# A nanobody against APE_0207, mutation by mutation

The target is the UPF0148 protein APE_0207 from Aeropyrum.

Target sequence: MGGEGPGSDDIVKKMAQLMMQGAVMLDKTCPADGLPLFKLKTGDVVCPVHGKVVIVASDEEARDVEVEEIIREVRYRAARNVMKGLEEDNVDTVSKWLGVLETAERILAIRRGSRQGQGSVRGEGRESK

Starting nanobody, numbered sequentially along the chain: QVQLQESGGGLVQAGDSLRLSCTTSGSITNFDTMGWFRQAPGEEREFGASILWDGSTFYADSVKGRFTISRDNAKNTVYLQMNSLKAEDTAVYYCAAAVFVGRRGNTIRDYWGQGTQVTVSS

Predicted complex (target, then binder):
């Protein structure tokens, strides 16, 4: 044993362990470490080191992910700023950021509804508007 | 539109060497990982080798020591040098690229080439 690190031998053991548990090696790699991805019996896709991942198949889906992550960050920061406003007894700050929080939540709910019922929502939603 | 184009496949004898190339339509630095997969007749596509943006590499056990993946950013090209070829290396070889989408580091978008045939006769 020339090296001291657990390196590639530990990774190979982890991958073998996943396959013994019934995971299937996919034809996709993890961008963080270049390792092949595995599909678990649960249906989850994982990197042996990086953990659970989600795969998108189109540039449109990729852009949707980026937009949703921005809105989720806005939601998170709005909630933190509400708490800061409360700590300072600043009702204007609290009110302002609650409005931002509500808008972010509404956007996320609309996007979730669109994806889940796109066929049904498209037909009924457009006609009822 | 991202496009990956493989070249360099062909018919060779066992023990020979062959080098595959994969050229990207845009800058190769737009991808976090590039790699090669292969699909033998009647089998599922399987991992062969990968290379990260920083030059780190990973190989399947079946090709380790015989295949070398490398990249040339100036030419937007990834190479697979295949030495000591065996009949079992006969497959369609696919170039692939992958990138993280968003900031959470858990959503992946991948791209694929059309494939190039490598046939190793005994």

All structures and binding effects here are model predictions, and experiments might show something different.

## The CDR2 and CDR3 contacts

The first mutant combines S50A and F58L in the nanobody's CDR2 with T107I in CDR3, and it underperforms the starting design in silico. In that parent, S50 hydrogen-bonds to the backbone of target G34, F58 rests against target M15, L35 and P36, and T107 touches target V56 and V65. The mutant cannot be placed reliably on the target. Losing a hydroxyl and an aromatic ring may both matter.

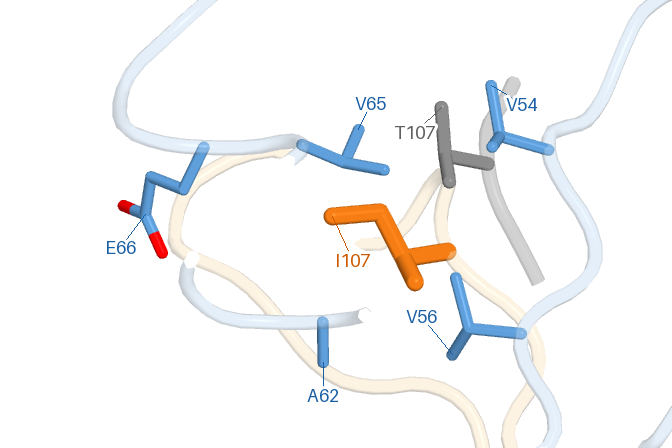
T107I near target V56 and V65, with the old side chain in gray, the new one in orange and target residues in blue. In every panel, a dashed line is a polar contact in that particular model; some don't hold up in repeat predictions, and the text doesn't count them.

S50M, together with R104E and N106Q in CDR3, gives a far poorer predicted binder. Its position is uncertain, so the reasons are guesses. Methionine cannot replace serine's hydrogen bond, and glutamate puts a negative charge where R104 lay against the target's acidic E69. The parent's N106 binds target V54 through its backbone, which glutamine could in principle also do.

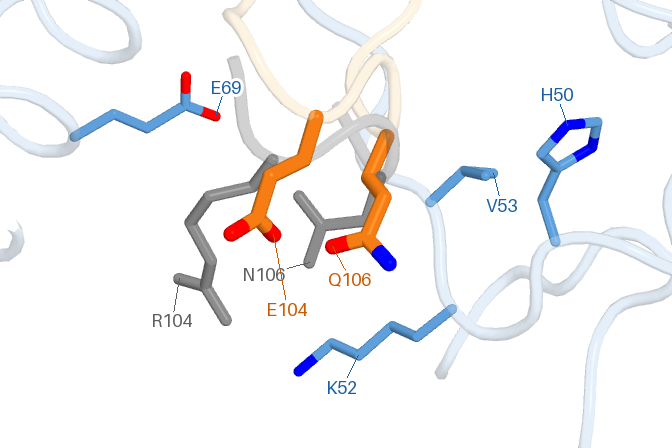
N106Q and R104E, with target H50, K52, V53 and E69.

R104S alone leaves predicted binding about level with the parent. Serine keeps the backbone hydrogen bond to target E69 and adds another to the same residue, while arginine's packing and its close approach to the like-charged target R72 disappear. These gains and losses may cancel.

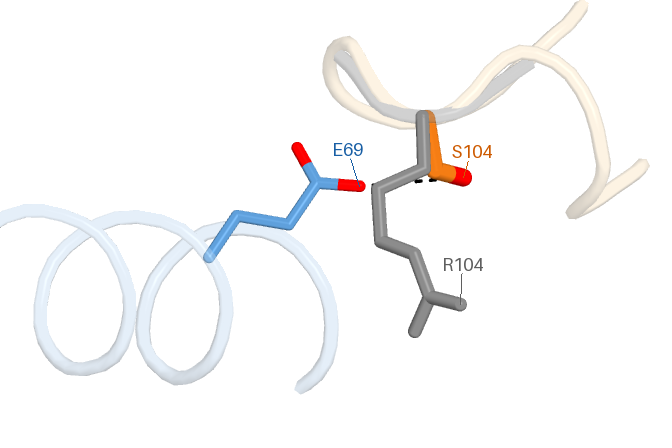
R104S beside target E69.

With N106Y, R109F and Y111F, all in CDR3, the nanobody underperforms by a wide margin in silico. The parent's R109 forms a salt bridge with target D59, and Y111 hydrogen-bonds to that same aspartate. Phenylalanine can do neither, and tyrosine adds bulk at the backbone contact with target V54. No dependable binding mode emerges to tell these effects apart.

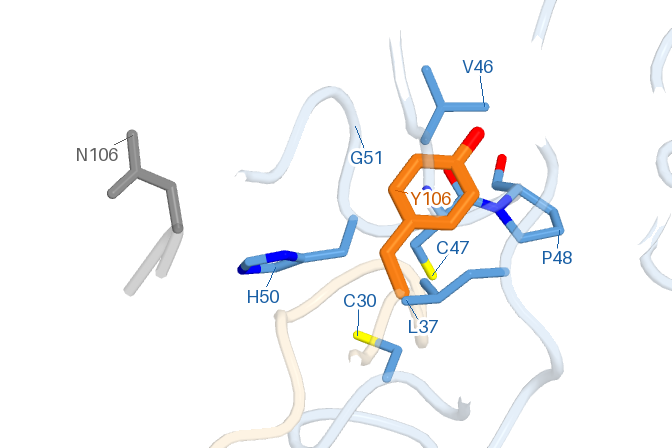
N106Y with the mutant laid onto the parent's pose, shown with target C30, V46, P48 and H50.

## Around target P31 and the E69 helix

Pairing T33V in CDR1 with N106R in CDR3 makes a better predicted binder, which becomes the parent. T33 hydrogen-bonded to the backbone of target P31, whereas the similarly sized valine nestles against target T29 and P31. R106 keeps the backbone bond to target V54. Elsewhere, I108 picks up target I55, while framework F37 and F47 lose touch with target T29. A nonpolar side chain may suit the proline's surroundings, though neither mutation is tested alone.

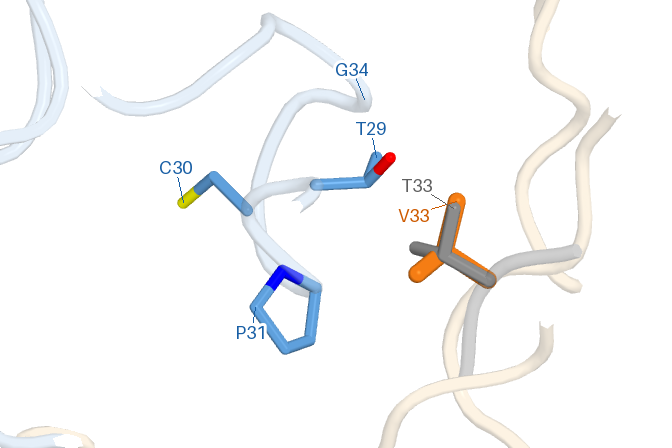
T33V with target T29, C30, P31 and G34.

G102A, in CDR3, makes little difference in silico and is not kept. Glycine only grazed target E66 and E69, and alanine now presses against E69. Nearby, R104 trades its packing on target E69 for a backbone hydrogen bond and a salt bridge to target E73, while V101 loses target V65 and E66. The contacts seem to shift without a net gain.

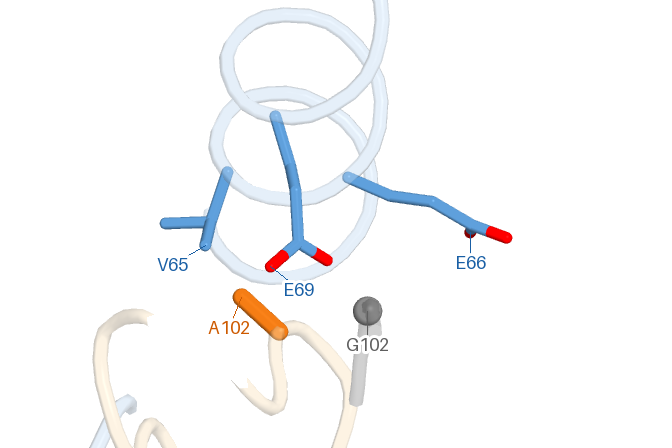
G102A with target V65, E66 and E69.

## The hydrophobic patches and their edges

Next come G55Q and F58I in CDR2 with V101Y in CDR3, and the result is a much poorer predicted binder. G55 had little target contact, but F58 covered target I11, M15, L35 and P36, and V101 sat against A62, V65 and E66 on a target helix. Isoleucine may be too small for the first patch, or tyrosine too large for the second. The modelled complex is too uncertain to say.

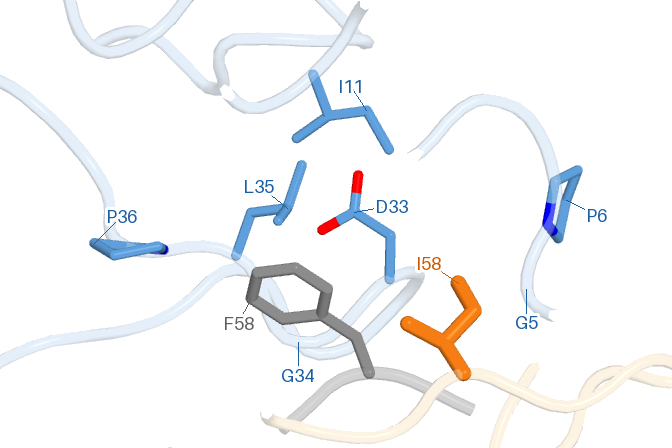
F58I with target I11, L35 and P36.

The CDR3 mutation D110E underperforms the parent in silico. The longer glutamate keeps the salt bridge to target K28, reaches target I55 and makes a backbone bond with target V56. R106 and R109 also gain hydrogen bonds to the target backbone. However, V101 loses target V65 and E66, and Y111 loses its bond to target D59. The extra length may nudge the loop out of a better fit.

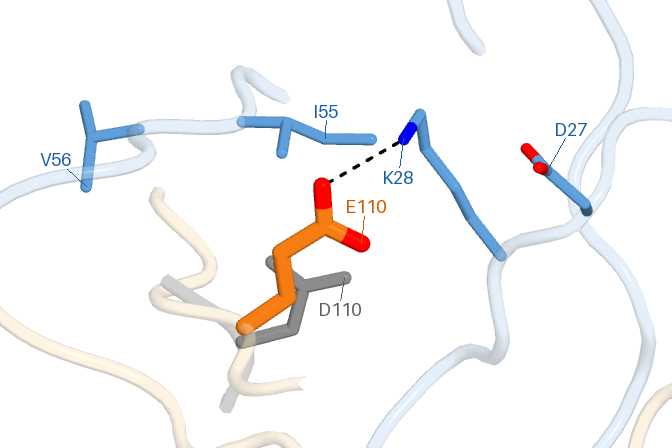
D110E with target D27, K28, I55 and V56.

A mutant carrying S50G and S56D in CDR2 and I108V in CDR3 proves a far poorer predicted binder, with no trustworthy placement on the target. Glycine removes the hydroxyl that bonded to target G34, and aspartate adds charge at a site that had only brushed target G2. Valine shortens a side chain that lay against target P31, V53 and I55. The individual effects cannot be separated here.

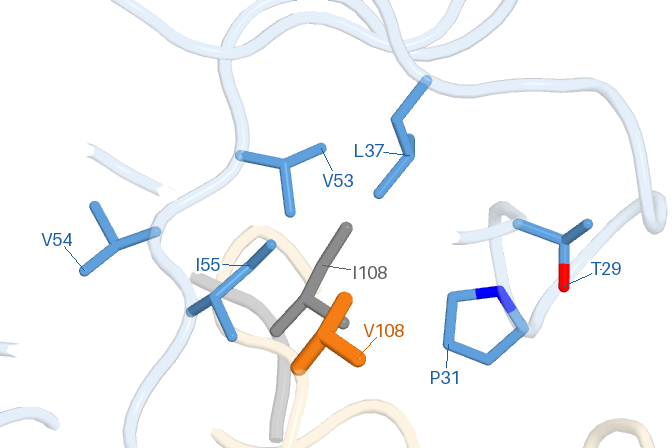
I108V with target P31, V53, V54 and I55.

## CDR3 along target H50, V54 and E69

G105R outperforms the parent in silico and is carried forward. Glycine made only glancing contact with target H50, while arginine forms a hydrogen bond to it. That bond uses the nanobody's backbone, so the charge may be incidental. Replacing a flexible glycine could instead steady the loop in a suitable shape.

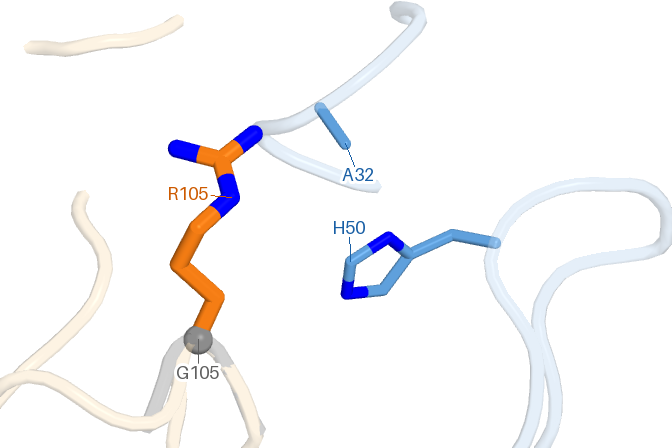
G105R with target A32 and H50.

R104S, tried on this new parent, again leaves predicted binding essentially unchanged. Arginine now hardly meets target E69, and serine hydrogen-bonds to it. Such a bond may be worth little if it is exposed to competing water.

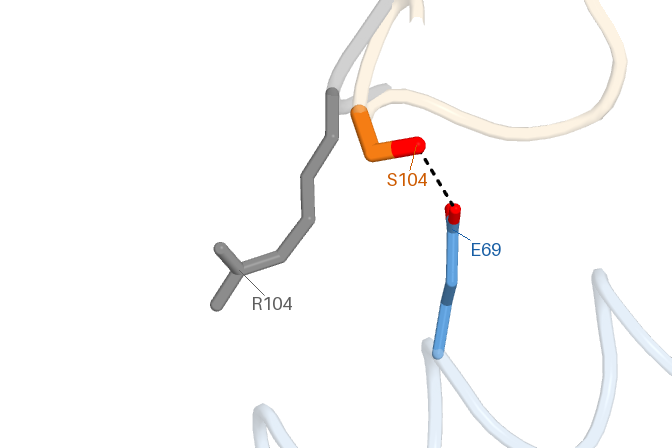
R104S and target E69.

Combining R104G with R106N also performs about like the parent in silico, so the parent stays. G104 makes a backbone hydrogen bond to target E69, and N106 keeps the backbone pairing with target V54. Neither arginine side chain appears essential. This hints that T33V drove the earlier gain, although the background has since changed.

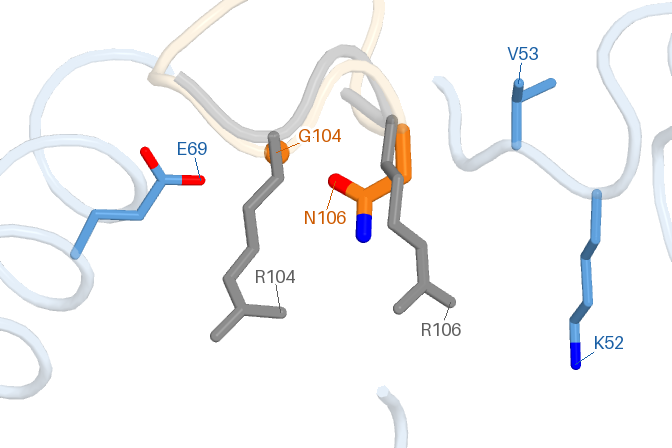
R106N and R104G, with target K52, V53 and E69.

R104S, T107Y and I108V together yield a better predicted binder, and all are carried forward. S104 hydrogen-bonds to target E69, and Y107 extends threonine's contacts with target V56 and V65 to include V54. V108 retains isoleucine's contacts with target P31 and V53 and its backbone bonds to V54 and V56, while L52 in CDR2 loses target G34.

Since R104S alone was neutral, the gain probably involves position 107 or 108, and a broad ring over the target's valines is an appealing explanation. The result also suggests that I108V was not by itself the problem in the mutant with S50G and S56D.

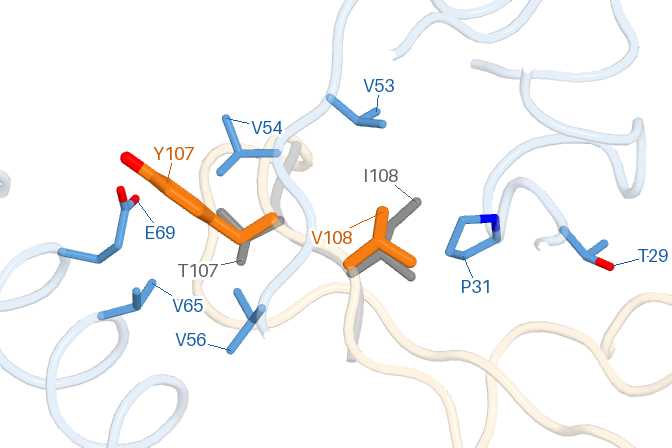
I108V and T107Y, with target P31, V53, V54, V56 and V65.

The combination of R106N, Y107T and R109Q underperforms in silico. N106 preserves the backbone bond to target V54, but T107 gives up the ring's contact with that valine. Q109 reduces the salt bridge with target D59 to a hydrogen bond and no longer lies along target A57 and S58. V108 gains target I55, while F58 loses target M15. Because R106N was tolerated earlier, the other two mutations are likelier causes.

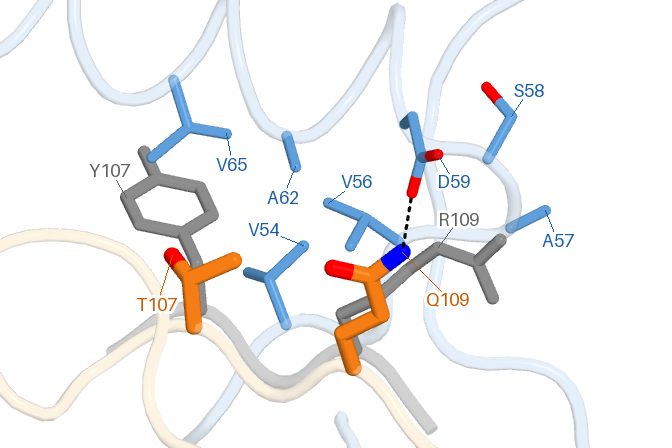
R109Q and Y107T, with target V54, V56, S58, D59 and V65.

Y107G on its own is a poorer predicted binder than the parent. Tyrosine covered target V54, V56 and V65, whereas glycine scarcely reaches the first two, and V101 also loses target E66. This supports a role for side-chain bulk at 107, though glycine may loosen the loop as well.

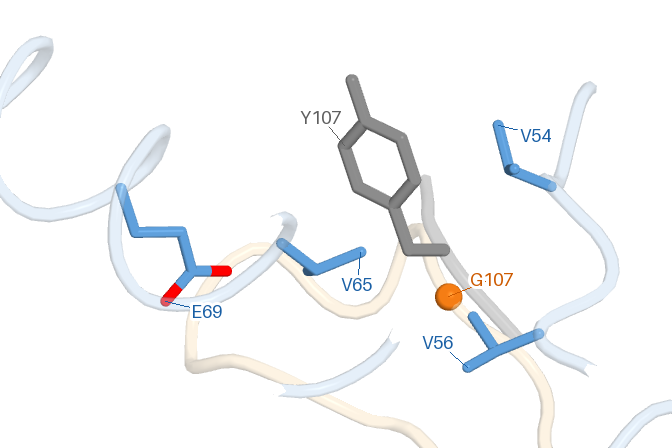
Y107G with target V54, V56, V65 and E69.

## CDR2 beside target G34

S50T roughly matches the parent in silico and is not kept. Threonine preserves the hydrogen bond to the backbone of target G34 and adds contact with target T29. The mutants carrying alanine, methionine or glycine here all underperformed, which fits a need for the hydroxyl, but each had other mutations too.

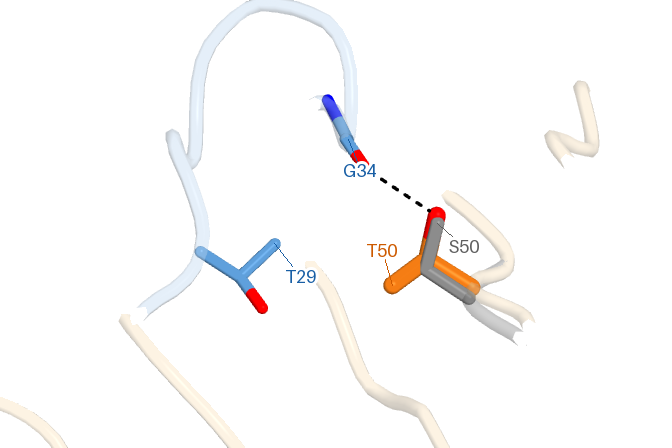
S50T with target T29 and G34.

## What this target wants

The best design carries T33V, R104S, G105R, N106R, T107Y and I108V. It is a far better predicted binder than the starting nanobody, and its interface is modelled with confidence.

Its sequence: QVQLQESGGGLVQAGDSLRLSCTTSGSITNFDVMGWFRQAPGEEREFGASILWDGSTFYADSVKGRFTISRDNAKNTVYLQMNSLKAEDTAVYYCAAAVFVGRSRRYVRDYWGQGTQVTVSS

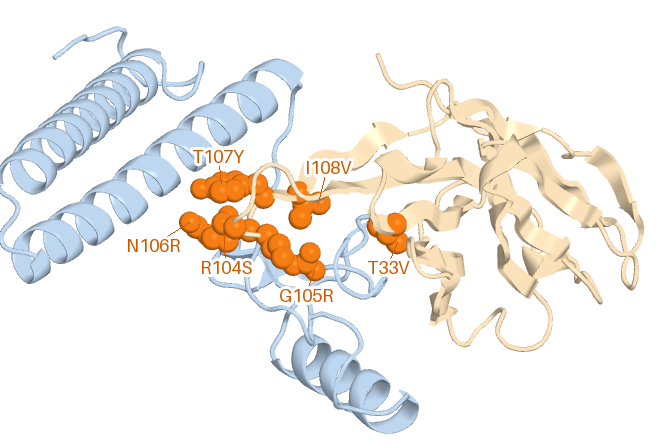
The final complex, with the target in pale blue, the nanobody in pale orange and side chains that differ from the start as orange spheres.

The predictions favor a CDR3 that pairs its backbone with target V54 and V56 through positions 106 and 108. Around that pairing, they favor a large side chain such as tyrosine at 107, a branched nonpolar one at 108, and arginine over glycine at 105. Position 106 accepts arginine or asparagine, and 104 accepts arginine, serine or glycine.

The nanobody's V33 and F100 cover target P31, F58 covers the patch around target L35 and P36, and V101 meets the helix at target V65. A small hydroxyl-bearing residue at 50 bonds to target G34. Salt bridges join nanobody R45 to target D27, R109 to target D59, and D110 to target K28.

The clearest things to avoid, according to the predictions, are stripping the side chain from 107 and lengthening D110 to glutamate. Removing the hydroxyl at 50, the ring at 58 or the charge at 109 also looks unfavorable, as does putting an acid at 104 or tyrosine at 101, though that evidence comes only from combined mutations.